# Side-chain substitutions in a minibinder against a putative DNA-binding protein

The target is a putative DNA-binding protein from Pseudomonadota: MSTAFESIKRGLQEAIEHAEGHSPPGTRIHRPRPVDVKALRAKVGMTQEQFAARFGFSTATLRHWERGDRTPHGPALVLLNVIERNPTAVIEALSA

The starting design is an 88-residue minibinder: SESEEKAEIAIIIVEAVLIGLRGGSDDIKALKVLLKIAFNAIASYAKDNGLSIEEMKELYEVLAKAFAPFPEMLKALQELYEEWKKEQ

Predicted structure:
Amino acid sequence: MSTAFESIKRGLQEAIEHAEGHSPPGTRIHRPRPVDVKALRAKVGMTQEQFAARFGFSTATLRHWERGDRTPHGPALVLLNVIERNPTAVIEALSA
Amino acid sequence: SESEEKAEIAIIIVEAVLIGLRGGSDDIKALKVLLKIAFNAIASYAKDNGLSIEEMKELYEVLAKAFAPFPEMLKALQELYEEWKKEQ
């Protein structure tokens, strides 16, 4: 087994164990961080229509987020956090 | 490195998806999109690092065990893995 294999396997196993309740709920809850959606879209150089189409959001929802009259939550917030961390990797993964 | 970033993204997503499922999330479509991103990041990491088909199978089995309580998600994972296998 390669070192790269052992590294990702261990990381996945640790994440799974954490999700399955091996951390105290009150002190170990990992909430996605708030995202400034307009700033993120500007960083990746996309229009609202391009950003919505590429990442699977509705254009209407994206506009609500950017005006501030709606706040991303749940899986959408997770996806926005991942895009913020590495937009190129997300785009590549969705294009496969 | 870019390769290590792919692994980190997959790990973050897998944790978040499982937390959501165990917390009773019923937004299965959105969770499937996240699962696809995580799986494809793992596959890309595996390619970058020259992981064998047997090593990739073992990574898949780790995920499949974790998603076994969630049949619709397990089915989505199985479909991603079978598609990946066809391309090898």

The site is largely helical and hydrophobic. One side includes target Phe5, Ile8, Leu12, Ile16 and Ala19, and the other includes target Pro75, Val78, Leu79, Val82 and Leu94. Three binder helices cover these surfaces and form salt bridges with target Lys9 and Arg85.

Every structure and outcome here is computed, and none comes from a binding measurement. Each candidate is built on and compared with the baseline, the best design so far.

## 1. E55R and L59F

Together, E55R and L59F in helix 3 leave predicted affinity about the same. Binder Arg55 stays against target Phe5 but gives up the glutamate's contact with target Met1 and its hydrogen bond to the Ser2 backbone. Binder Phe59 meets the same residues as the leucine, while nearby Leu63 loses target Leu12. The starting design remains the baseline.

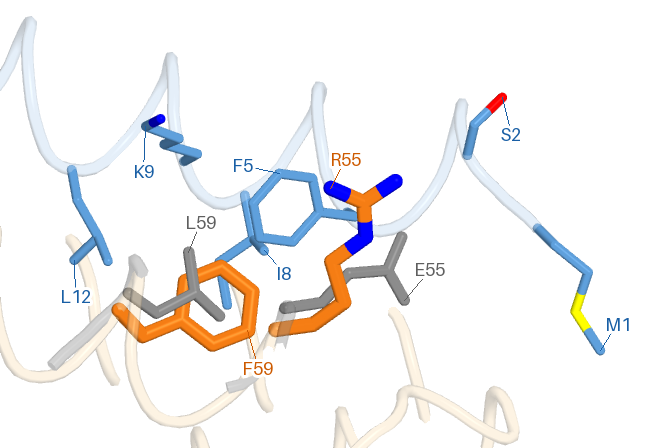
L59F and E55R are shown with old side chains in gray, new ones in orange, and target Met1, Ser2, Phe5, Ile8, Lys9 and Leu12 in blue. Only one of the repeated predictions is pictured each time, with dashes for its possible hydrogen bonds; a bond that most other predictions lack is treated as absent in the text.

## 2. E15Y and L31H

Predicted affinity holds roughly steady with E15Y and L31H. In helix 1, binder Tyr15 trades a hydrogen bond to target His18 for added contact with target Ala19 and Ile29, possibly an even exchange. In helix 2, binder His31 rests against target Pro75 as the leucine does. Neither substitution is kept.

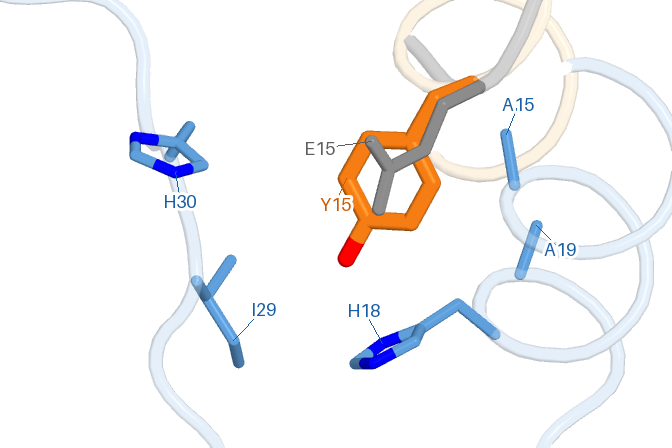
E15Y is shown beside target Ala15, His18, Ala19, Ile29 and His30.

## 3. E58V

E58V makes little difference to predicted affinity. This helix 3 position loses its salt bridge to target Lys9, but valine lies against both that lysine and target Phe5. The charge pair therefore appears dispensable, and the baseline stands.

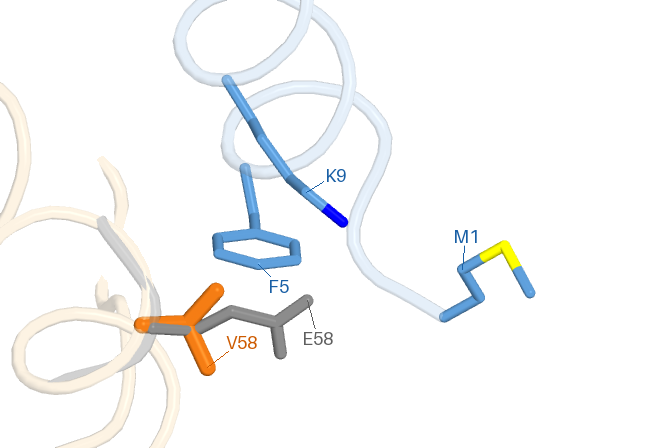
E58V appears with target Met1, Phe5 and Lys9.

## 4. K36R

With K36R, predicted affinity is essentially unchanged. The helix 2 lysine only grazes target Leu94, and arginine merely brushes target Ala93 and Leu94. Exchanging long, positive side chains at the interface's edge plausibly alters little, and lysine stays.

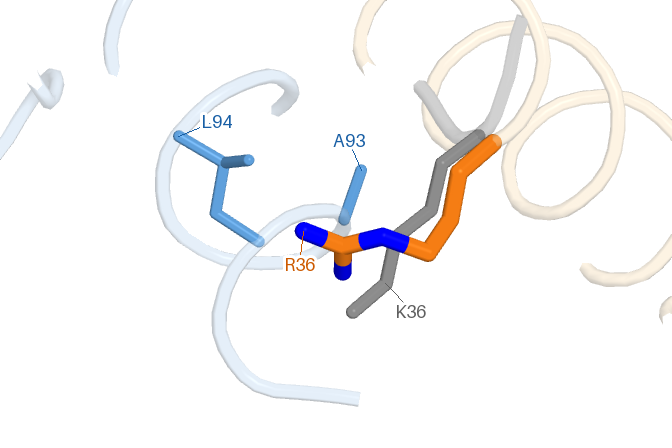
K36R is drawn near target Ala93 and Leu94.

## 5. I9H and I13V

Combining I9H and I13V makes predicted affinity fall. Both helix 1 isoleucines sit against target Val82, and binder Ile9 also reaches target Asn86. The histidine just skims target Arg85, and the shorter valine hardly reaches target Val82. Poorer hydrophobic coverage is a likely cause, though the two effects cannot be separated. Both isoleucines stay.

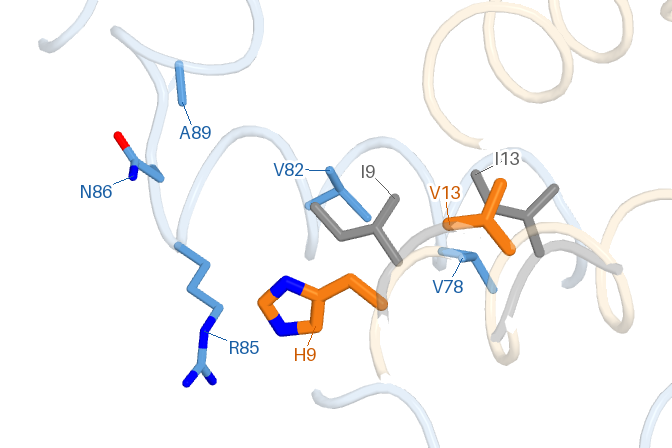
I9H and I13V are shown with target Val78, Val82, Arg85, Asn86 and Ala89.

## 6. I37M and I42V

When I37M and I42V enter helix 2, predicted affinity falls. Binder Met37 retains target Leu94 and adds Leu79. Binder Val42, a carbon shorter than isoleucine, retains target Ile8 but loses Leu12. Elsewhere, binder Ala30 and Leu34 lose target Pro75 and Val78, respectively. The helix may be less well seated, through either substitution or both, and the pair is dropped.

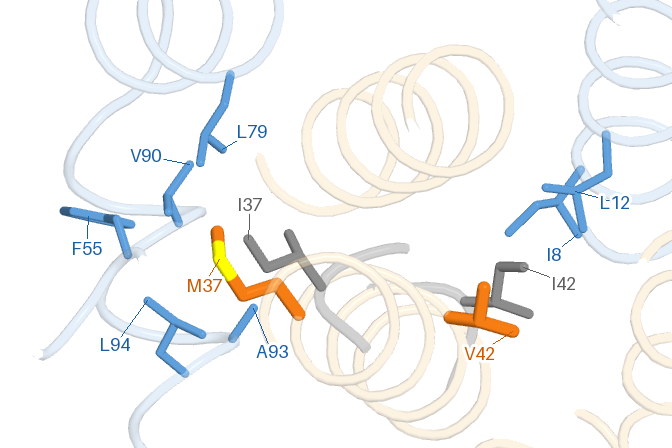
I37M and I42V appear among target Ile8, Leu12, Phe55, Leu79, Val90, Ala93 and Leu94.

## 7. R22N and Y45A

The candidate carrying R22N and Y45A has about the baseline's predicted affinity. In helix 1, binder Asn22 preserves the arginine's hydrogen bond to the backbone of target Ala19 but loses Glu20. In helix 2, binder Ala45 gives up the tyrosine's bond to the target Ala4 backbone and most of its contact with target Ile8. The contacts do not explain why these losses cost so little. Neither substitution is adopted.

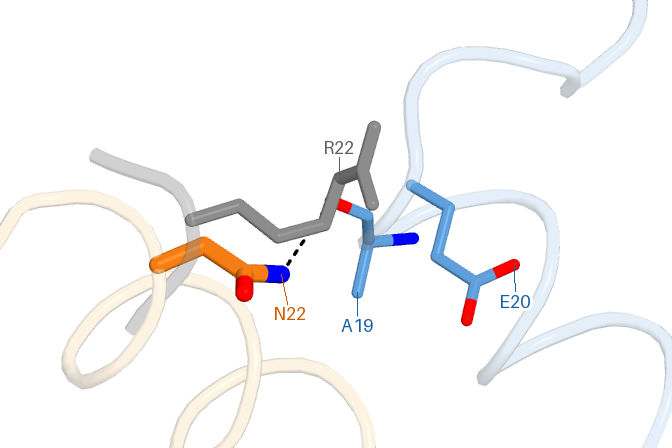
R22N is shown next to target Ala19 and Glu20.

## 8. A16Q and S25I

With A16Q and S25I, predicted affinity rises. In helix 1, binder Ala16 contacts only target Val78, whereas glutamine also reaches target Pro32 and hydrogen-bonds to the His30 backbone. In the following loop, binder Ser25 has no stable partner, whereas isoleucine settles against target Pro75. The polar anchor, the added hydrophobic contact or both may account for the gain. This candidate becomes the baseline.

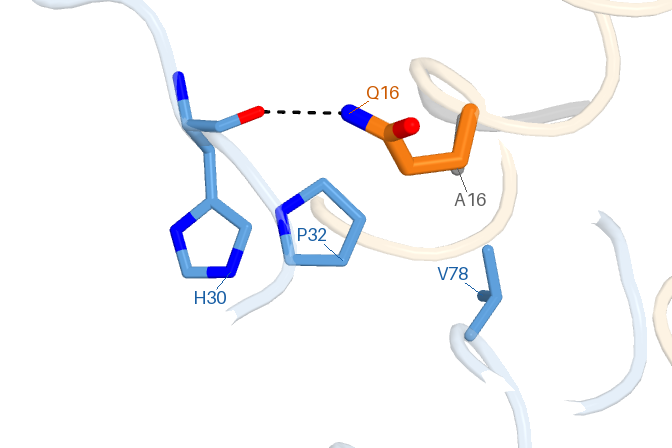
A16Q is drawn with target His30, Pro32 and Val78.

## 9. I9Y

Predicted affinity falls with I9Y. Binder Tyr9 keeps the isoleucine's contacts with target Val82 and Asn86 and adds a hydrogen bond to the latter, while binder Ala30 loses target Pro75. The local contacts do not explain the decline, although a rigid, polar ring may fit here less well than an aliphatic chain. Isoleucine is retained.

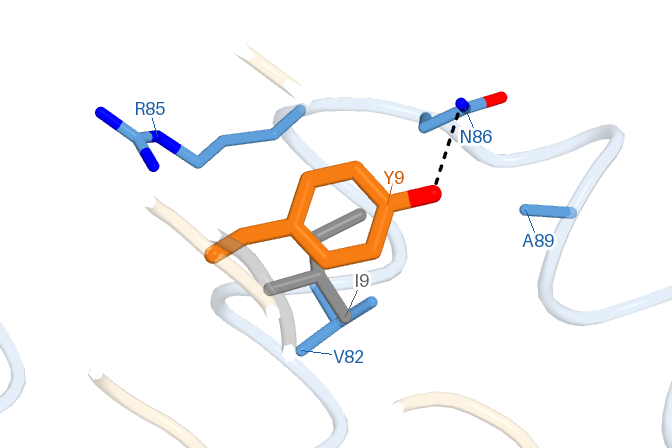
I9Y appears beside target Val82, Arg85, Asn86 and Ala89.

## 10. L18Y and E55V

Pairing L18Y with E55V causes predicted affinity to fall. In helix 1, binder Leu18 covers target Ile16 and Ala19, but tyrosine abandons Ile16 and hydrogen-bonds to target Glu20. Binder Val55 keeps target Phe5 while losing Met1 and the Ser2 backbone bond. Trading hydrophobic contact for a polar bond may be costly, but neither substitution is tested alone. The baseline stands.

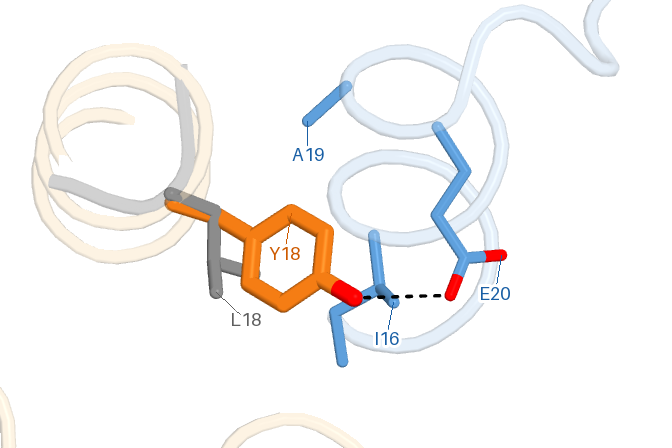
L18Y is shown with target Ile16, Ala19 and Glu20.

## 11. A7G and E15R

A7G and E15R, both in helix 1, leave predicted affinity about level. Without a methyl group, binder Gly7 scarcely meets target Ile8. Binder Arg15 remains against target Ala15 and His18 but loses the His18 hydrogen bond and the His30 contact. As in candidate 2, that bond seems unnecessary. Neither substitution is carried forward.

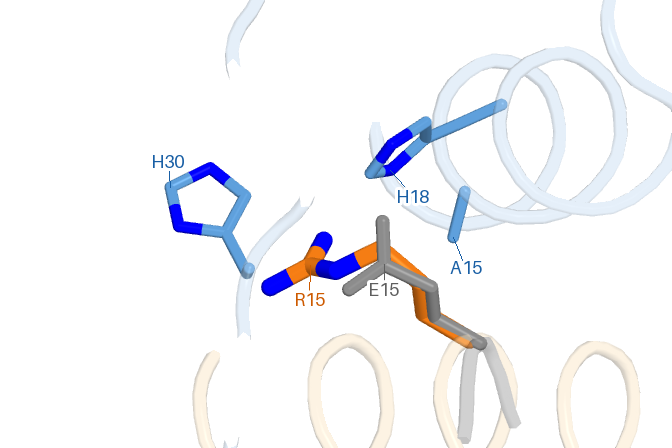
E15R is drawn beside target Ala15, His18 and His30.

## 12. L34Y and E58D

For L34Y with E58D, predicted affinity falls. In helix 2, binder Tyr34 keeps the leucine's contacts with target Pro75, Val78 and Leu79 and adds a bond to the Pro75 backbone. Binder Asp58 preserves the salt bridge to target Lys9. However, binder Gln16 loses its bond to target His30 and its contact with Pro32, and binder Glu8 loses its salt bridge to target Arg85. The larger ring may displace helix 1, though the pair does not isolate that effect. Both are dropped.

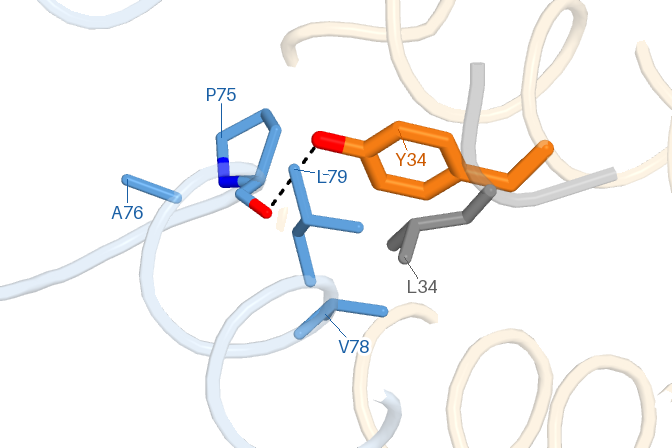
L34Y appears with target Pro75, Ala76, Val78 and Leu79.

## 13. Q16G and K36E

With Q16G and K36E, predicted affinity falls sharply. Binder Gly16 loses the hydrogen bond to target His30 and the Pro32 contact, and only grazes target Val78. Glycine also tends to destabilize helices. Binder Glu36 reverses the lysine's charge and loses its faint contacts with target Ala93, Leu94 and Ala96. Either change could contribute, and neither is kept.

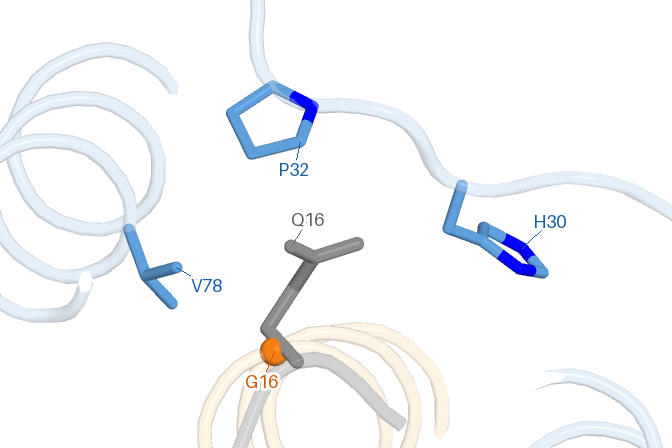
Q16G is shown near target His30, Pro32 and Val78.

## 14. V33R

Predicted affinity rises with V33R. The helix 2 valine only brushes target Leu94, while arginine also extends toward target Phe55, Gly56 and Leu79. Greater reach may help, although such light contacts offer only a partial explanation. Arg33 joins the baseline.

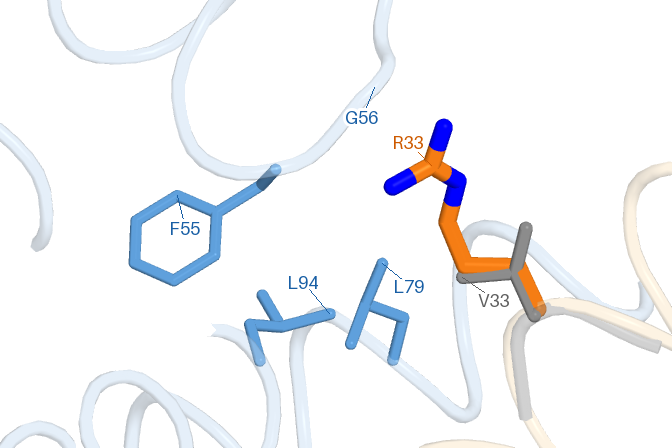
V33R is drawn among target Phe55, Gly56, Leu79 and Leu94.

## 15. R33L

R33L leaves predicted affinity much as it is. Leucine replaces the arginine's scattered, light contacts with firmer packing against target Leu94. Since an uncharged residue serves about equally well, reach beyond that of valine probably matters more than charge. The baseline keeps arginine.

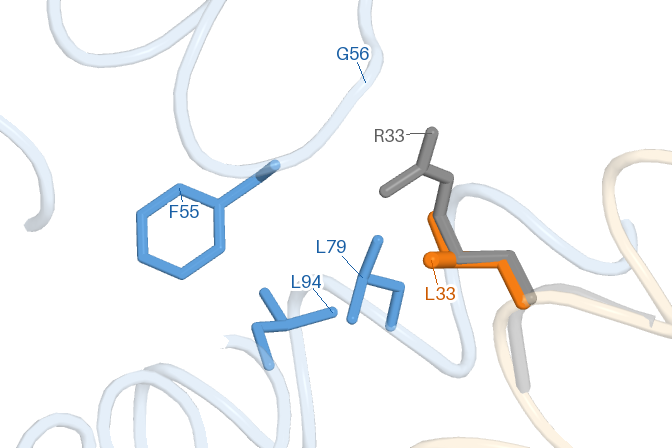
R33L appears with target Phe55, Gly56, Leu79 and Leu94.

## 16. G20L and A41L

When G20L and A41L are combined, predicted affinity rises. In helix 1, binder Gly20 has no lasting contact, whereas leucine lies against target Gly74 and Pro75. In helix 2, binder Ala41 hardly reaches target Ala93, whereas leucine engages both it and target Ala89. Both plausibly fill unused space with nonpolar surface, though their separate shares are unknown. Both are kept.

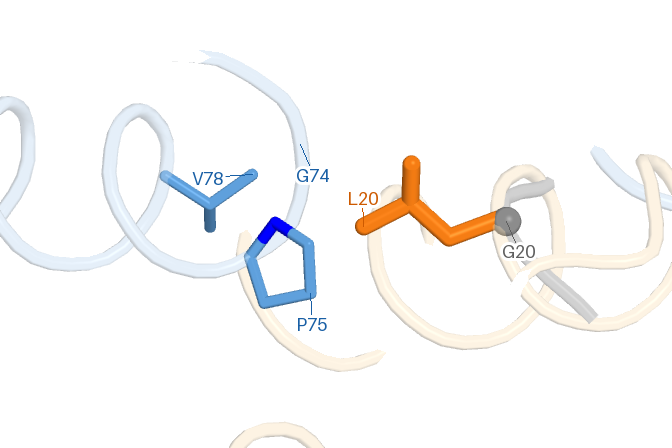
G20L is shown beside target Gly74, Pro75 and Val78.

## The final design and what the target favors

Candidate 16 is the best overall. It carries A16Q, G20L, S25I, V33R and A41L, and its predicted affinity is far above that of the starting design.

Its sequence is: SESEEKAEIAIIIVEQVLILLRGGIDDIKALKRLLKIAFNLIASYAKDNGLSIEEMKELYEVLAKAFAPFPEMLKALQELYEEWKKEQ

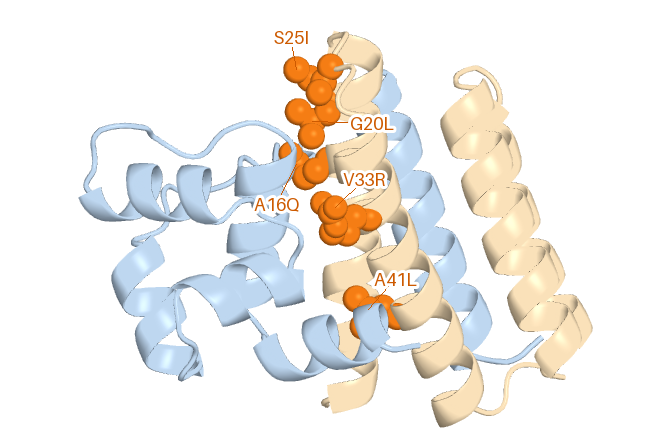
The final complex is shown with the target in pale blue, the binder in pale orange, and side chains that differ from the start as orange spheres.

The predictions favor a broad aliphatic interface. Binder Ile9 and Ile13 cover target Val82, binder Leu18 meets target Ile16, and binder Leu34 sits against target Pro75, Val78 and Leu79. Binder Ile37 contacts target Leu94, while binder Ile42 spans target Ile8 and Leu12.

Around this core, they favor side chains that reach farther: glutamine at binder position 16 to bond with the target backbone, leucine at 20 and 41, isoleucine at 25, and arginine or leucine at 33. Apart from those at positions 9 and 33, these preferences all rest on paired substitutions. Binder positions 15 and 58 appear more permissive.

The predictions disfavor tyrosine at binder position 9, along with candidates that place it at 18 or 34, even though each tyrosine adds a hydrogen bond. They also disfavor candidates that shorten binder Ile13 or Ile42 and, most strongly, the combination of glycine at 16 with glutamate at 36.